# Side-chain substitutions in a nanobody designed against bacterial archease

The site on bacterial archease poses a mixed chemical problem. Its β-strands and adjoining helix present aliphatic side chains interspersed with charged residues and polar backbone groups. A binder has to cover the nonpolar surface while compensating any polar group that it removes from water.

Target sequence: MSEHTGYEILEHTADKGVRAWGRTLEELFENASRGMYRLVVDPAGKQADVILPVQVEVPDPLDRSDLLVKWLRELIYLTDVQKVVFIDFTVHRVTETTVEGEARGVTVQDNSMLDGAPVKAVTYHGLRLEQTPKGWEAEFYVYV

Starting nanobody (VHH) sequence: EVQLVESGGGLVQAGGSLRLSCVASGITLSNSYNAWYRQPPGNERDWVATIYRTLTLYADSVKGRFTVSRDNAKNTLYLQMNSLEPEDTATYYCWDQLNIIWGQGTLVTVSS

Co-folded model of the target and the binder:
Amino acid sequence: MSEHTGYEILEHTADKGVRAWGRTLEELFENASRGMYRLVVDPAGKQADVILPVQVEVPDPLDRSDLLVKWLRELIYLTDVQKVVFIDFTVHRVTETTVEGEARGVTVQDNSMLDGAPVKAVTYHGLRLEQTPKGWEAEFYVYV
Amino acid sequence: EVQLVESGGGLVQAGGSLRLSCVASGITLSNSYNAWYRQPPGNERDWVATIYRTLTLYADSVKGRFTVSRDNAKNTLYLQMNSLEPEDTATYYCWDQLNIIWGQGTLVTVSS
């Protein structure tokens, strides 16, 4: 993990947490996505067979952390309904109200193809997103 | 019976245009991720374009030349291919993610 961009998994008895950082909001959102999906699948050696455009719009967000939760929840939704587990992410733009990007993944038909448990929900508990001298940092928690 | 049927392929001169169609039966395309892939002779199947809801994505090699669209009333996916190049020669397949199904393919040959 680079000190300027990356993520780490925060292990707890009940909840799984992710800390992510990046030089830009876009990099932060990419790394948050990578961290969340690392709980579900090890991307090493896998090749994506699906590429999905992903866009969220939050017309009246509480703050930028609300955008992050909505983005991560949209990824979970797409995994559920389109039968895809994502292994790579590109975030093109994060504005005051929108996040736009794409996610690449592997078609899955059941959980036996996963390396971990699927993520069921992203919560607001313990959520933070802060600007730092070197960019941006976030911490969030999920149920599995 | 569930199937996807591609049509519209053929022989075309470089610089020309073709429009491919993919008609779905037994499933509904409007709530699914749909895509076009192509398999050049002797090569692996490559992604070309994706449509989901109103959002589209294109492989870099076709951006600005190809347009993917879907007519939900006709349950049909389209690929408009303009400014064709010999490197576009391939069998083109449509894909429906929700039902995990391929079409049979339609051959496009672009002559120089």

All structures and outcomes are computed, so the rankings describe predicted interface quality without experimental support. Residues are numbered sequentially along each chain, not by an antibody scheme. Each variant is made from, and compared with, the best design so far, called the reference.

## 1. p.Asn34Thr and p.Ile100Ala

The pair p.Asn34Thr in CDR1 and p.Ile100Ala in CDR3 is predicted to be neutral, and the starting design remains the reference. Binder position 34 makes no persistent target contact with either side chain. Binder Ile100 lies against target Thr107 and Gln109, whereas alanine only grazes Gln109.

Elsewhere, binder Tyr33 moves its hydrogen bond from the backbone of target Ile51 to that of Pro53, and exchanges packing against Val50 and Ile51 for Leu78 and Gln82. These gains and losses may offset each other.

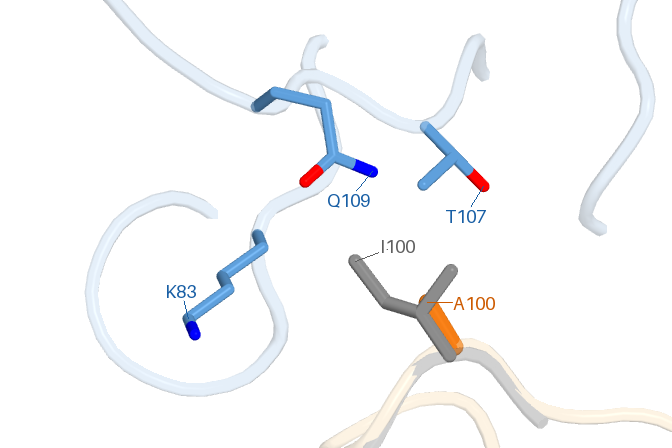
The p.Ile100Ala substitution, with the old side chain in gray, the new one in orange and target Lys83, Thr107 and Gln109 in blue. These views use one predicted model apiece and draw its polar contacts as dashes; some don't hold up in repeat predictions, and the text doesn't count them.

## 2. p.Gln97His and p.Ile100Ala

Combining p.Gln97His with p.Ile100Ala in CDR3 gives a poorer predicted binder, which is set aside. Binder Gln97 hydrogen-bonds to target Thr107 and to the backbone of Gln82 and Lys83. Histidine contacts target Val50, Gln82, Val84 and Thr107 but keeps only the bond to Gln82, perhaps because a rigid ring cannot reproduce the amide's geometry. Binder Ala100 has no lasting contact, and Tyr33 loses its hold on target Ile51. Either substitution could contribute to the decline.

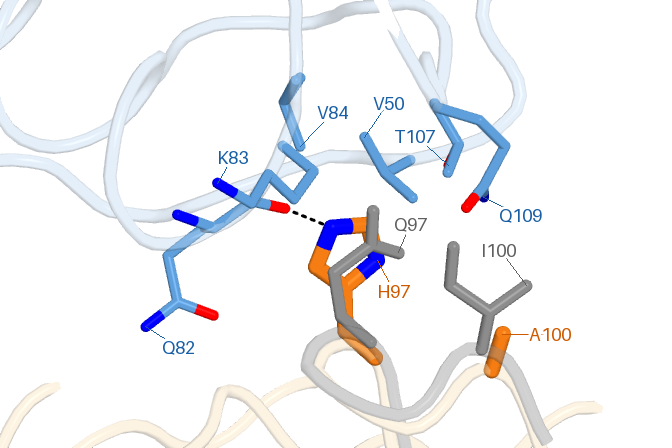
The p.Gln97His and p.Ile100Ala substitutions with target Val50, Gln82, Lys83, Val84, Thr107 and Gln109.

## 3. p.Thr50Leu

On its own, p.Thr50Leu in CDR2 is predicted to be strongly deleterious and is not retained. Binder Thr50 hydrogen-bonds to the backbone of Ile51 in a target strand. The variant cannot be placed reliably on the target, so the explanation is an inference: leucine removes the hydroxyl and brings a larger, nonpolar group up to a polar backbone.

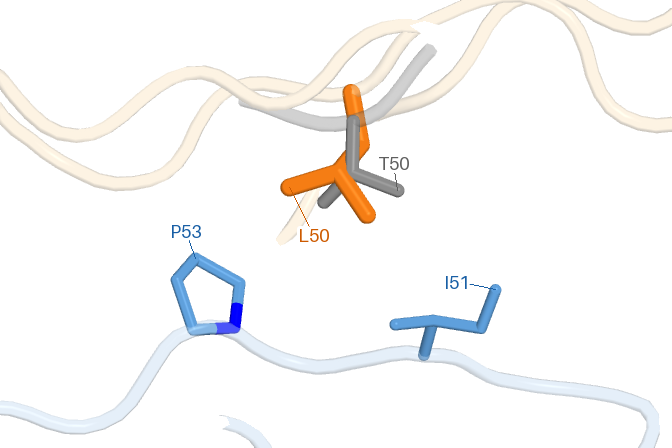
The p.Thr50Leu substitution beside target Ile51 and Pro53.

## 4. p.Leu55Val and p.Leu98Thr

The variant with p.Leu55Val in CDR2 and p.Leu98Thr in CDR3 ranks lower, leaving the reference unchanged. Binder Leu55 rests against target Pro53 and Gln55, while binder Leu98 bonds through its backbone to target Lys83. Both replacements are shorter and β-branched, which could reduce reach or alter loop shape. No dependable model of the complex is available to separate their effects.

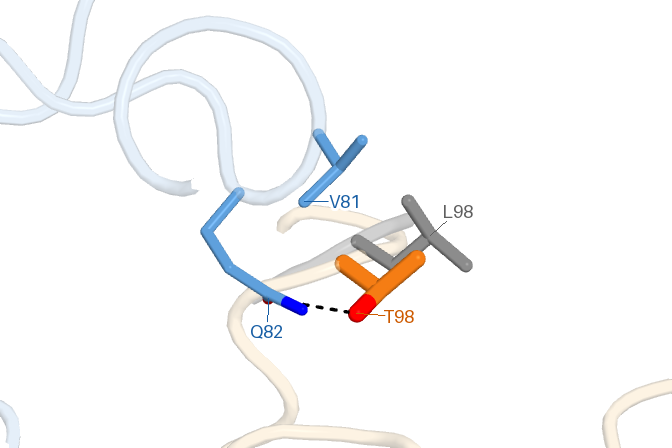
The p.Leu98Thr substitution near target Val81 and Gln82.

## 5. p.Asn34Thr and p.Leu57Val

Together, p.Asn34Thr in CDR1 and p.Leu57Val in CDR2 are expected to help, and this variant becomes the reference. Binder Val57 keeps leucine's contacts with target Ile51, Pro53 and Glu102 and gives up Leu52, suggesting that a compact aliphatic group suffices on this strand surface. Binder Thr34 again has no stable contact.

Binder Tyr33 shifts its hydrogen bond from the backbone of target Ile51 to that of Pro53, leaving Val50 to lie against Pro53 and Leu78. Binder Asn31 loses its backbone bond to target Gln82. A similar tyrosine shift accompanies p.Asn34Thr in variant 1, so threonine may act indirectly, but neither substitution is tested alone.

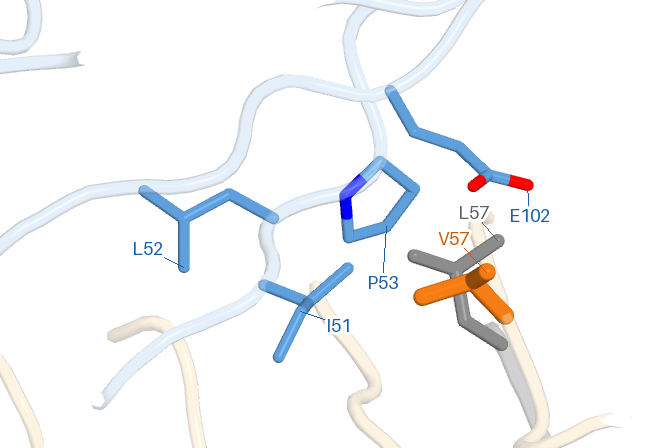
The p.Leu57Val substitution with target Ile51, Leu52, Pro53 and Glu102.

## 6. p.Tyr33Trp and p.Leu55Val

Introducing p.Tyr33Trp in CDR1 with p.Leu55Val in CDR2 is predicted to be severely damaging, and neither is kept. In the reference, binder Tyr33 spans target strand residues Leu52 and Pro53 and helix residues Leu78 and Gln82, while binder Leu55 covers target Pro53, Val54 and Gln55. Tryptophan is bulkier and lacks the hydroxyl, and valine has less reach. Either could disturb the fit, although the variant's placement is too uncertain to show how.

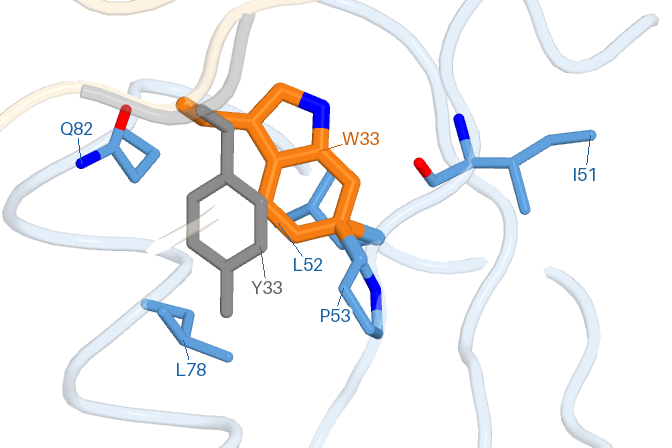
The p.Tyr33Trp substitution among target Ile51, Leu52, Pro53, Leu78 and Gln82.

## 7. p.Leu98Lys

The single CDR3 substitution p.Leu98Lys is predicted to be beneficial and is carried forward. Leucine only brushes target Val81 and Gln82, whereas binder Lys98 forms a backbone hydrogen bond to target Lys83. Binder Gln97 regains its bond to the backbone of target Lys83, the binder's Tyr33 backbone bonds to target Gln82, and binder Ile100 meets target Gln109.

No salt bridge appears. Lysine may simply suit a partly exposed position better than leucine, allowing the loop to settle against the target.

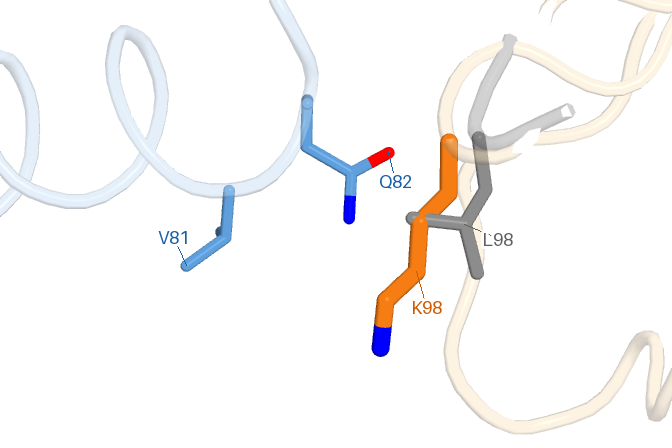
The p.Leu98Lys substitution beside target Val81 and Gln82.

## 8. p.Trp95Ser and p.Gln97Val

With p.Trp95Ser and p.Gln97Val in CDR3, the variant is a better predicted binder and becomes the reference. Binder Trp95 has only marginal contact with target Thr107, and serine has none that persists. Binder Val97 gives up glutamine's hydrogen bonds and its packing against target Val50 and Gln82, and meets Leu52 instead.

Binder Trp47 gains contact with target Val50, as does binder Lys98 with target Val81 and Gln82. Hydrogen bonds from binder Tyr33 and Tyr37 to target Gln82 and Asp49, respectively, disappear, along with the contact between binder Leu55 and target Val54. Better nonpolar packing plausibly outweighs the lost bonds, though the gain belongs to the pair.

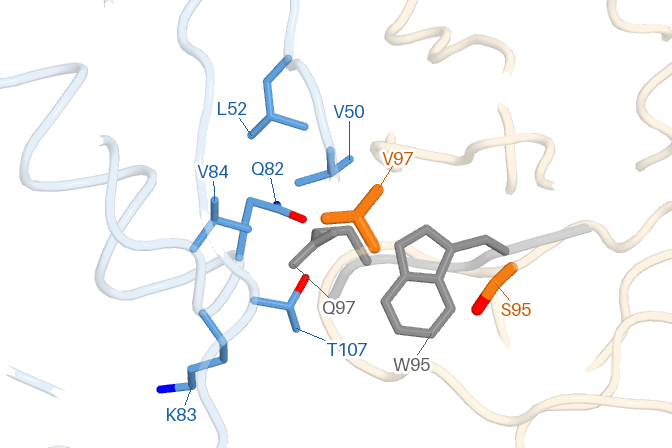
The p.Trp95Ser and p.Gln97Val substitutions with target Val50, Leu52, Gln82, Lys83, Val84 and Thr107.

## 9. p.Leu55His and p.Val57Tyr

The CDR2 pair p.Leu55His and p.Val57Tyr ranks far lower and is discarded. Both original side chains touch target Pro53, with binder Leu55 also reaching target Gln55 and binder Val57 reaching target Ile51 and Glu102. The variant has no well-defined docking arrangement. Rigid, more polar rings may fit poorly where aliphatic groups lie close against the strands.

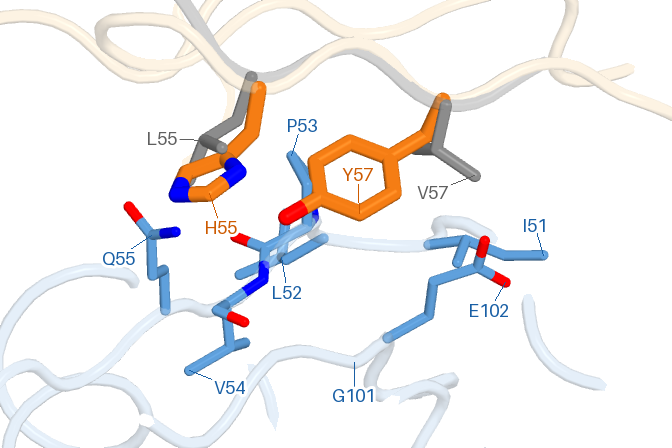
The p.Leu55His and p.Val57Tyr variant laid onto the reference pose, with target Ile51, Pro53, Gln55 and Glu102 among the residues drawn.

## 10. p.Tyr33Ile and p.Thr50Ser

Pairing p.Tyr33Ile in CDR1 with p.Thr50Ser in CDR2 is expected to hurt greatly, so the reference stands. Binder Ile33 still touches target Leu52 and Gln82 but loses Leu78, Pro53 and the hydrogen bond to the Pro53 backbone. Binder Ser50 preserves the bond to the backbone of target Ile51 but, lacking threonine's methyl group, no longer contacts Pro53.

Binder Val97 also parts from target Leu52. New contacts, including binder Tyr52 against target Leu78, apparently cannot compensate for a less complete central fit.

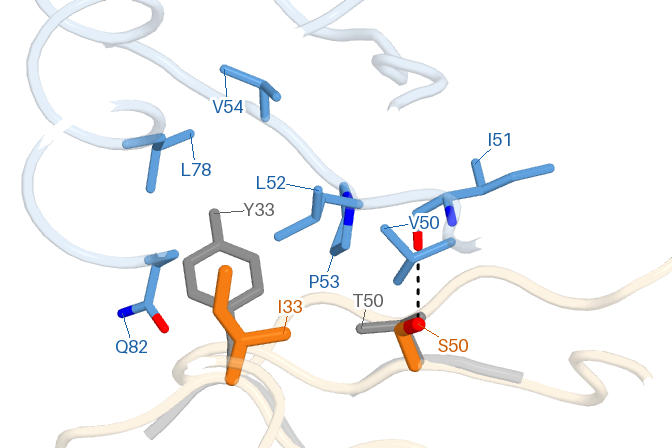
The p.Tyr33Ile and p.Thr50Ser substitutions with target Val50 through Val54, Leu78 and Gln82.

## 11. p.Val97Asp and p.Ile100Gly

The CDR3 substitutions p.Val97Asp and p.Ile100Gly yield a much poorer predicted binder and are not adopted. In the reference, binder Val97 sits against target Leu52 and binder Ile100 skims target Thr107. Aspartate would place a charge beside a hydrophobic side chain, and glycine could loosen the loop. Both explanations are tentative because the variant finds no reliable position on the target.

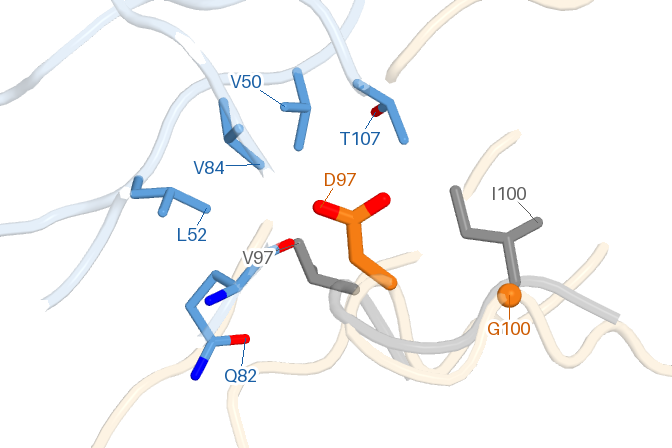
The p.Val97Asp and p.Ile100Gly variant laid onto the reference pose, with target Val50, Leu52, Gln82, Val84 and Thr107.

## 12. p.Tyr33Ser and p.Thr50Arg

The combination of p.Tyr33Ser and p.Thr50Arg is predicted to be highly deleterious and is dropped. The nanobody adopts a different orientation, in which both positions leave target Pro53. Binder Ser33 contacts and hydrogen-bonds to target Asp49. Binder Arg50 lies against target Val50 and bonds to Thr107 and the backbone of Gln82 and Lys83. These new polar interactions seem a poor exchange for the original packing across strand and helix.

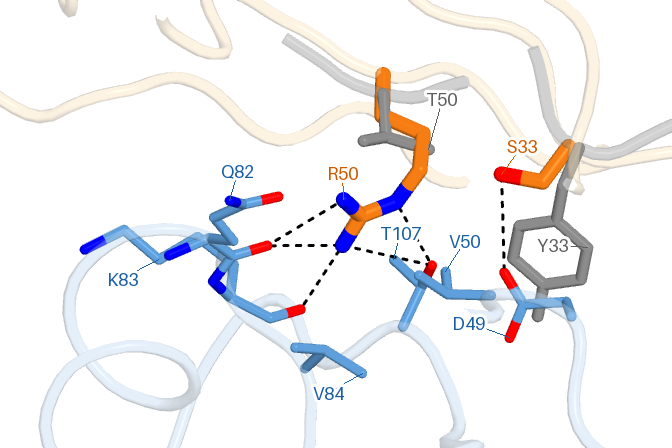
The p.Tyr33Ser and p.Thr50Arg substitutions, with the reference binder laid onto the new pose near target Asp49, Val50, Gln82, Lys83 and Thr107.

## 13. p.Tyr33Trp

Made alone, p.Tyr33Trp ranks far lower, and tyrosine stays. As in variant 6, no trustworthy complex emerges, but here the CDR1 substitution is sufficient by itself. Aromatic character is evidently not enough. The larger indole probably cannot fit among target Leu52, Pro53, Leu78 and Gln82 while reproducing tyrosine's hydrogen bond to the Pro53 backbone.

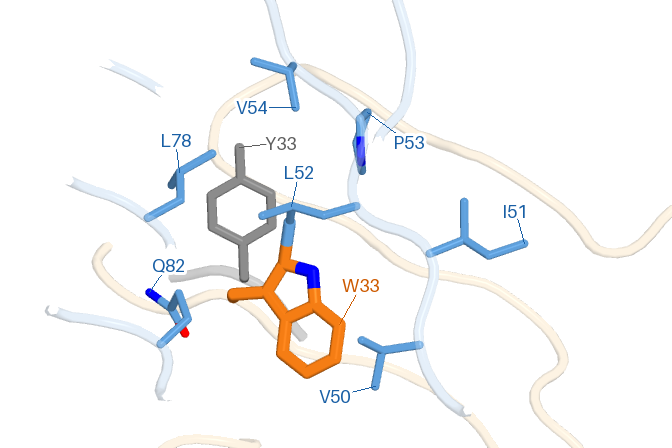
The p.Tyr33Trp substitution with target Val50 through Val54, Leu78 and Gln82.

## 14. p.Tyr33Leu and p.Leu55Met

The pair p.Tyr33Leu and p.Leu55Met is predicted to be damaging and is not carried forward. Binder Met55 preserves the contacts with target Pro53 and Gln55. Binder Leu33, like isoleucine earlier, keeps target Leu52 and Gln82 but loses Leu78 and both the packing and the hydrogen bond at Pro53. Binder Tyr52 again reaches target Leu78, and binder Val97 leaves target Leu52. The pattern points toward the loss of tyrosine, although a cost from methionine cannot be excluded.

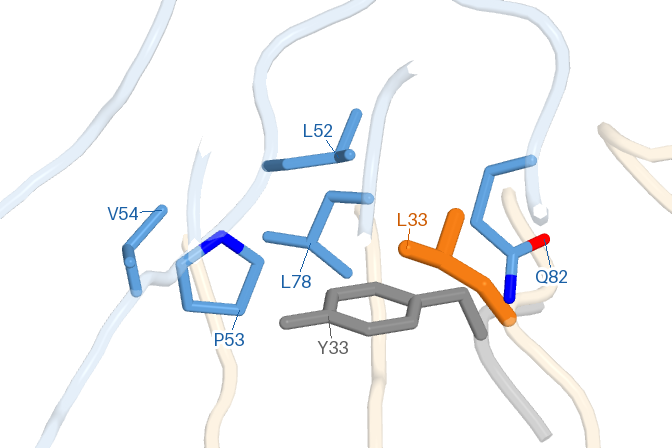
The p.Tyr33Leu substitution among target Leu52, Pro53, Val54, Leu78 and Gln82.

## 15. p.Thr50Tyr and p.Thr56Leu

In CDR2, p.Thr50Tyr with p.Thr56Leu is expected to hurt severely, and the reference is unchanged. Binder Thr50 bonds to the backbone of target Ile51 and rests against Pro53, which binder Thr56 touches only lightly. The variant's binding geometry is unresolved. Crowding at position 50 would agree with the leucine result, but the second substitution may also contribute.

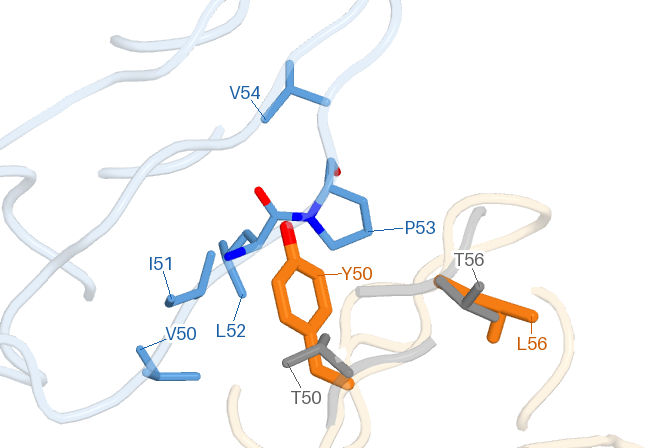
The p.Thr50Tyr and p.Thr56Leu variant laid onto the reference pose, with target Val50 through Val54.

## 16. p.Thr56Gln and p.Lys98Arg

The substitutions p.Thr56Gln in CDR2 and p.Lys98Arg in CDR3 are predicted to be tolerated, ranking about level with the reference without replacing it. Binder Gln56, like threonine, only grazes target Pro53. Binder Arg98 keeps contact with target Gln82 but not Val81. A peripheral polar change and an exchange of long cationic side chains plausibly leave the interface much as it is.

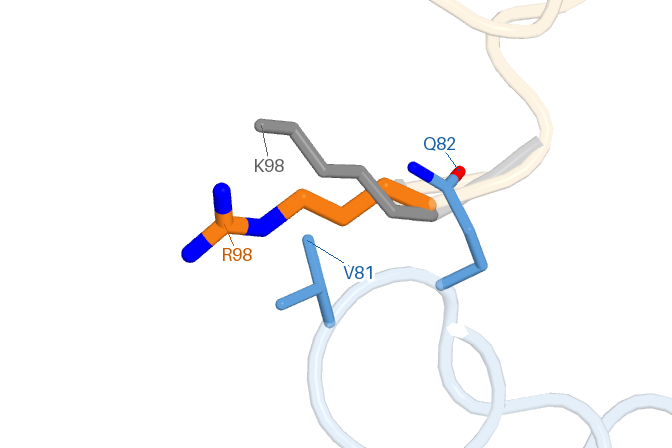
The p.Lys98Arg substitution beside target Val81 and Gln82.

## The resulting design and the target's preferences

The best design is variant 8, which carries p.Asn34Thr, p.Leu57Val, p.Trp95Ser, p.Gln97Val and p.Leu98Lys. It ranks far higher than the starting nanobody, and its interface is predicted with confidence.

Final sequence: EVQLVESGGGLVQAGGSLRLSCVASGITLSNSYTAWYRQPPGNERDWVATIYRTLTVYADSVKGRFTVSRDNAKNTLYLQMNSLEPEDTATYYCSDVKNIIWGQGTLVTVSS

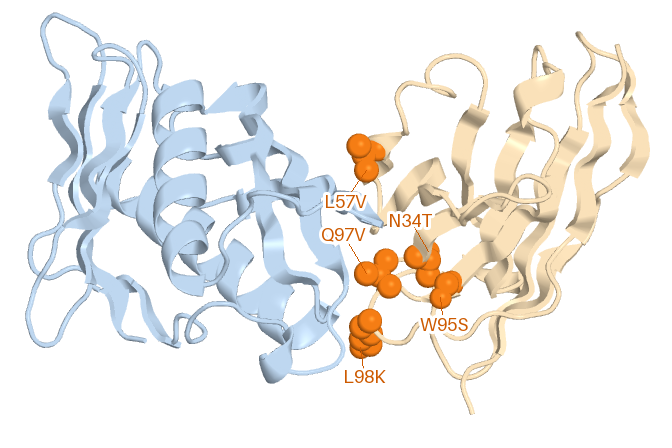
The whole final complex, with the target in pale blue, the binder in pale orange and side chains that differ from the start as orange spheres.

The predictions favor a binder that covers the target strand from Val50 to Gln55 and hydrogen-bonds to its backbone. Tyrosine is preferred at binder position 33, where it bridges strand and helix and bonds to target Pro53. Threonine suits position 50, combining a hydroxyl for the backbone of target Ile51 with compact packing against Pro53.

Around this center, the favored binder side chains are hydrophobic: framework Trp47 against target Val50 and Ile51, Leu55 and Val57 around target Pro53, and Val97 against target Leu52. Binder position 98, beside the target helix, favors lysine over leucine and appears to accept arginine.

The predictions argue most directly against tryptophan at binder position 33 and leucine at 50. Paired substitutions also suggest avoiding smaller side chains at 33, other bulky groups at 50, rings at 55 and 57 together, and an acidic residue at 97 combined with glycine at 100.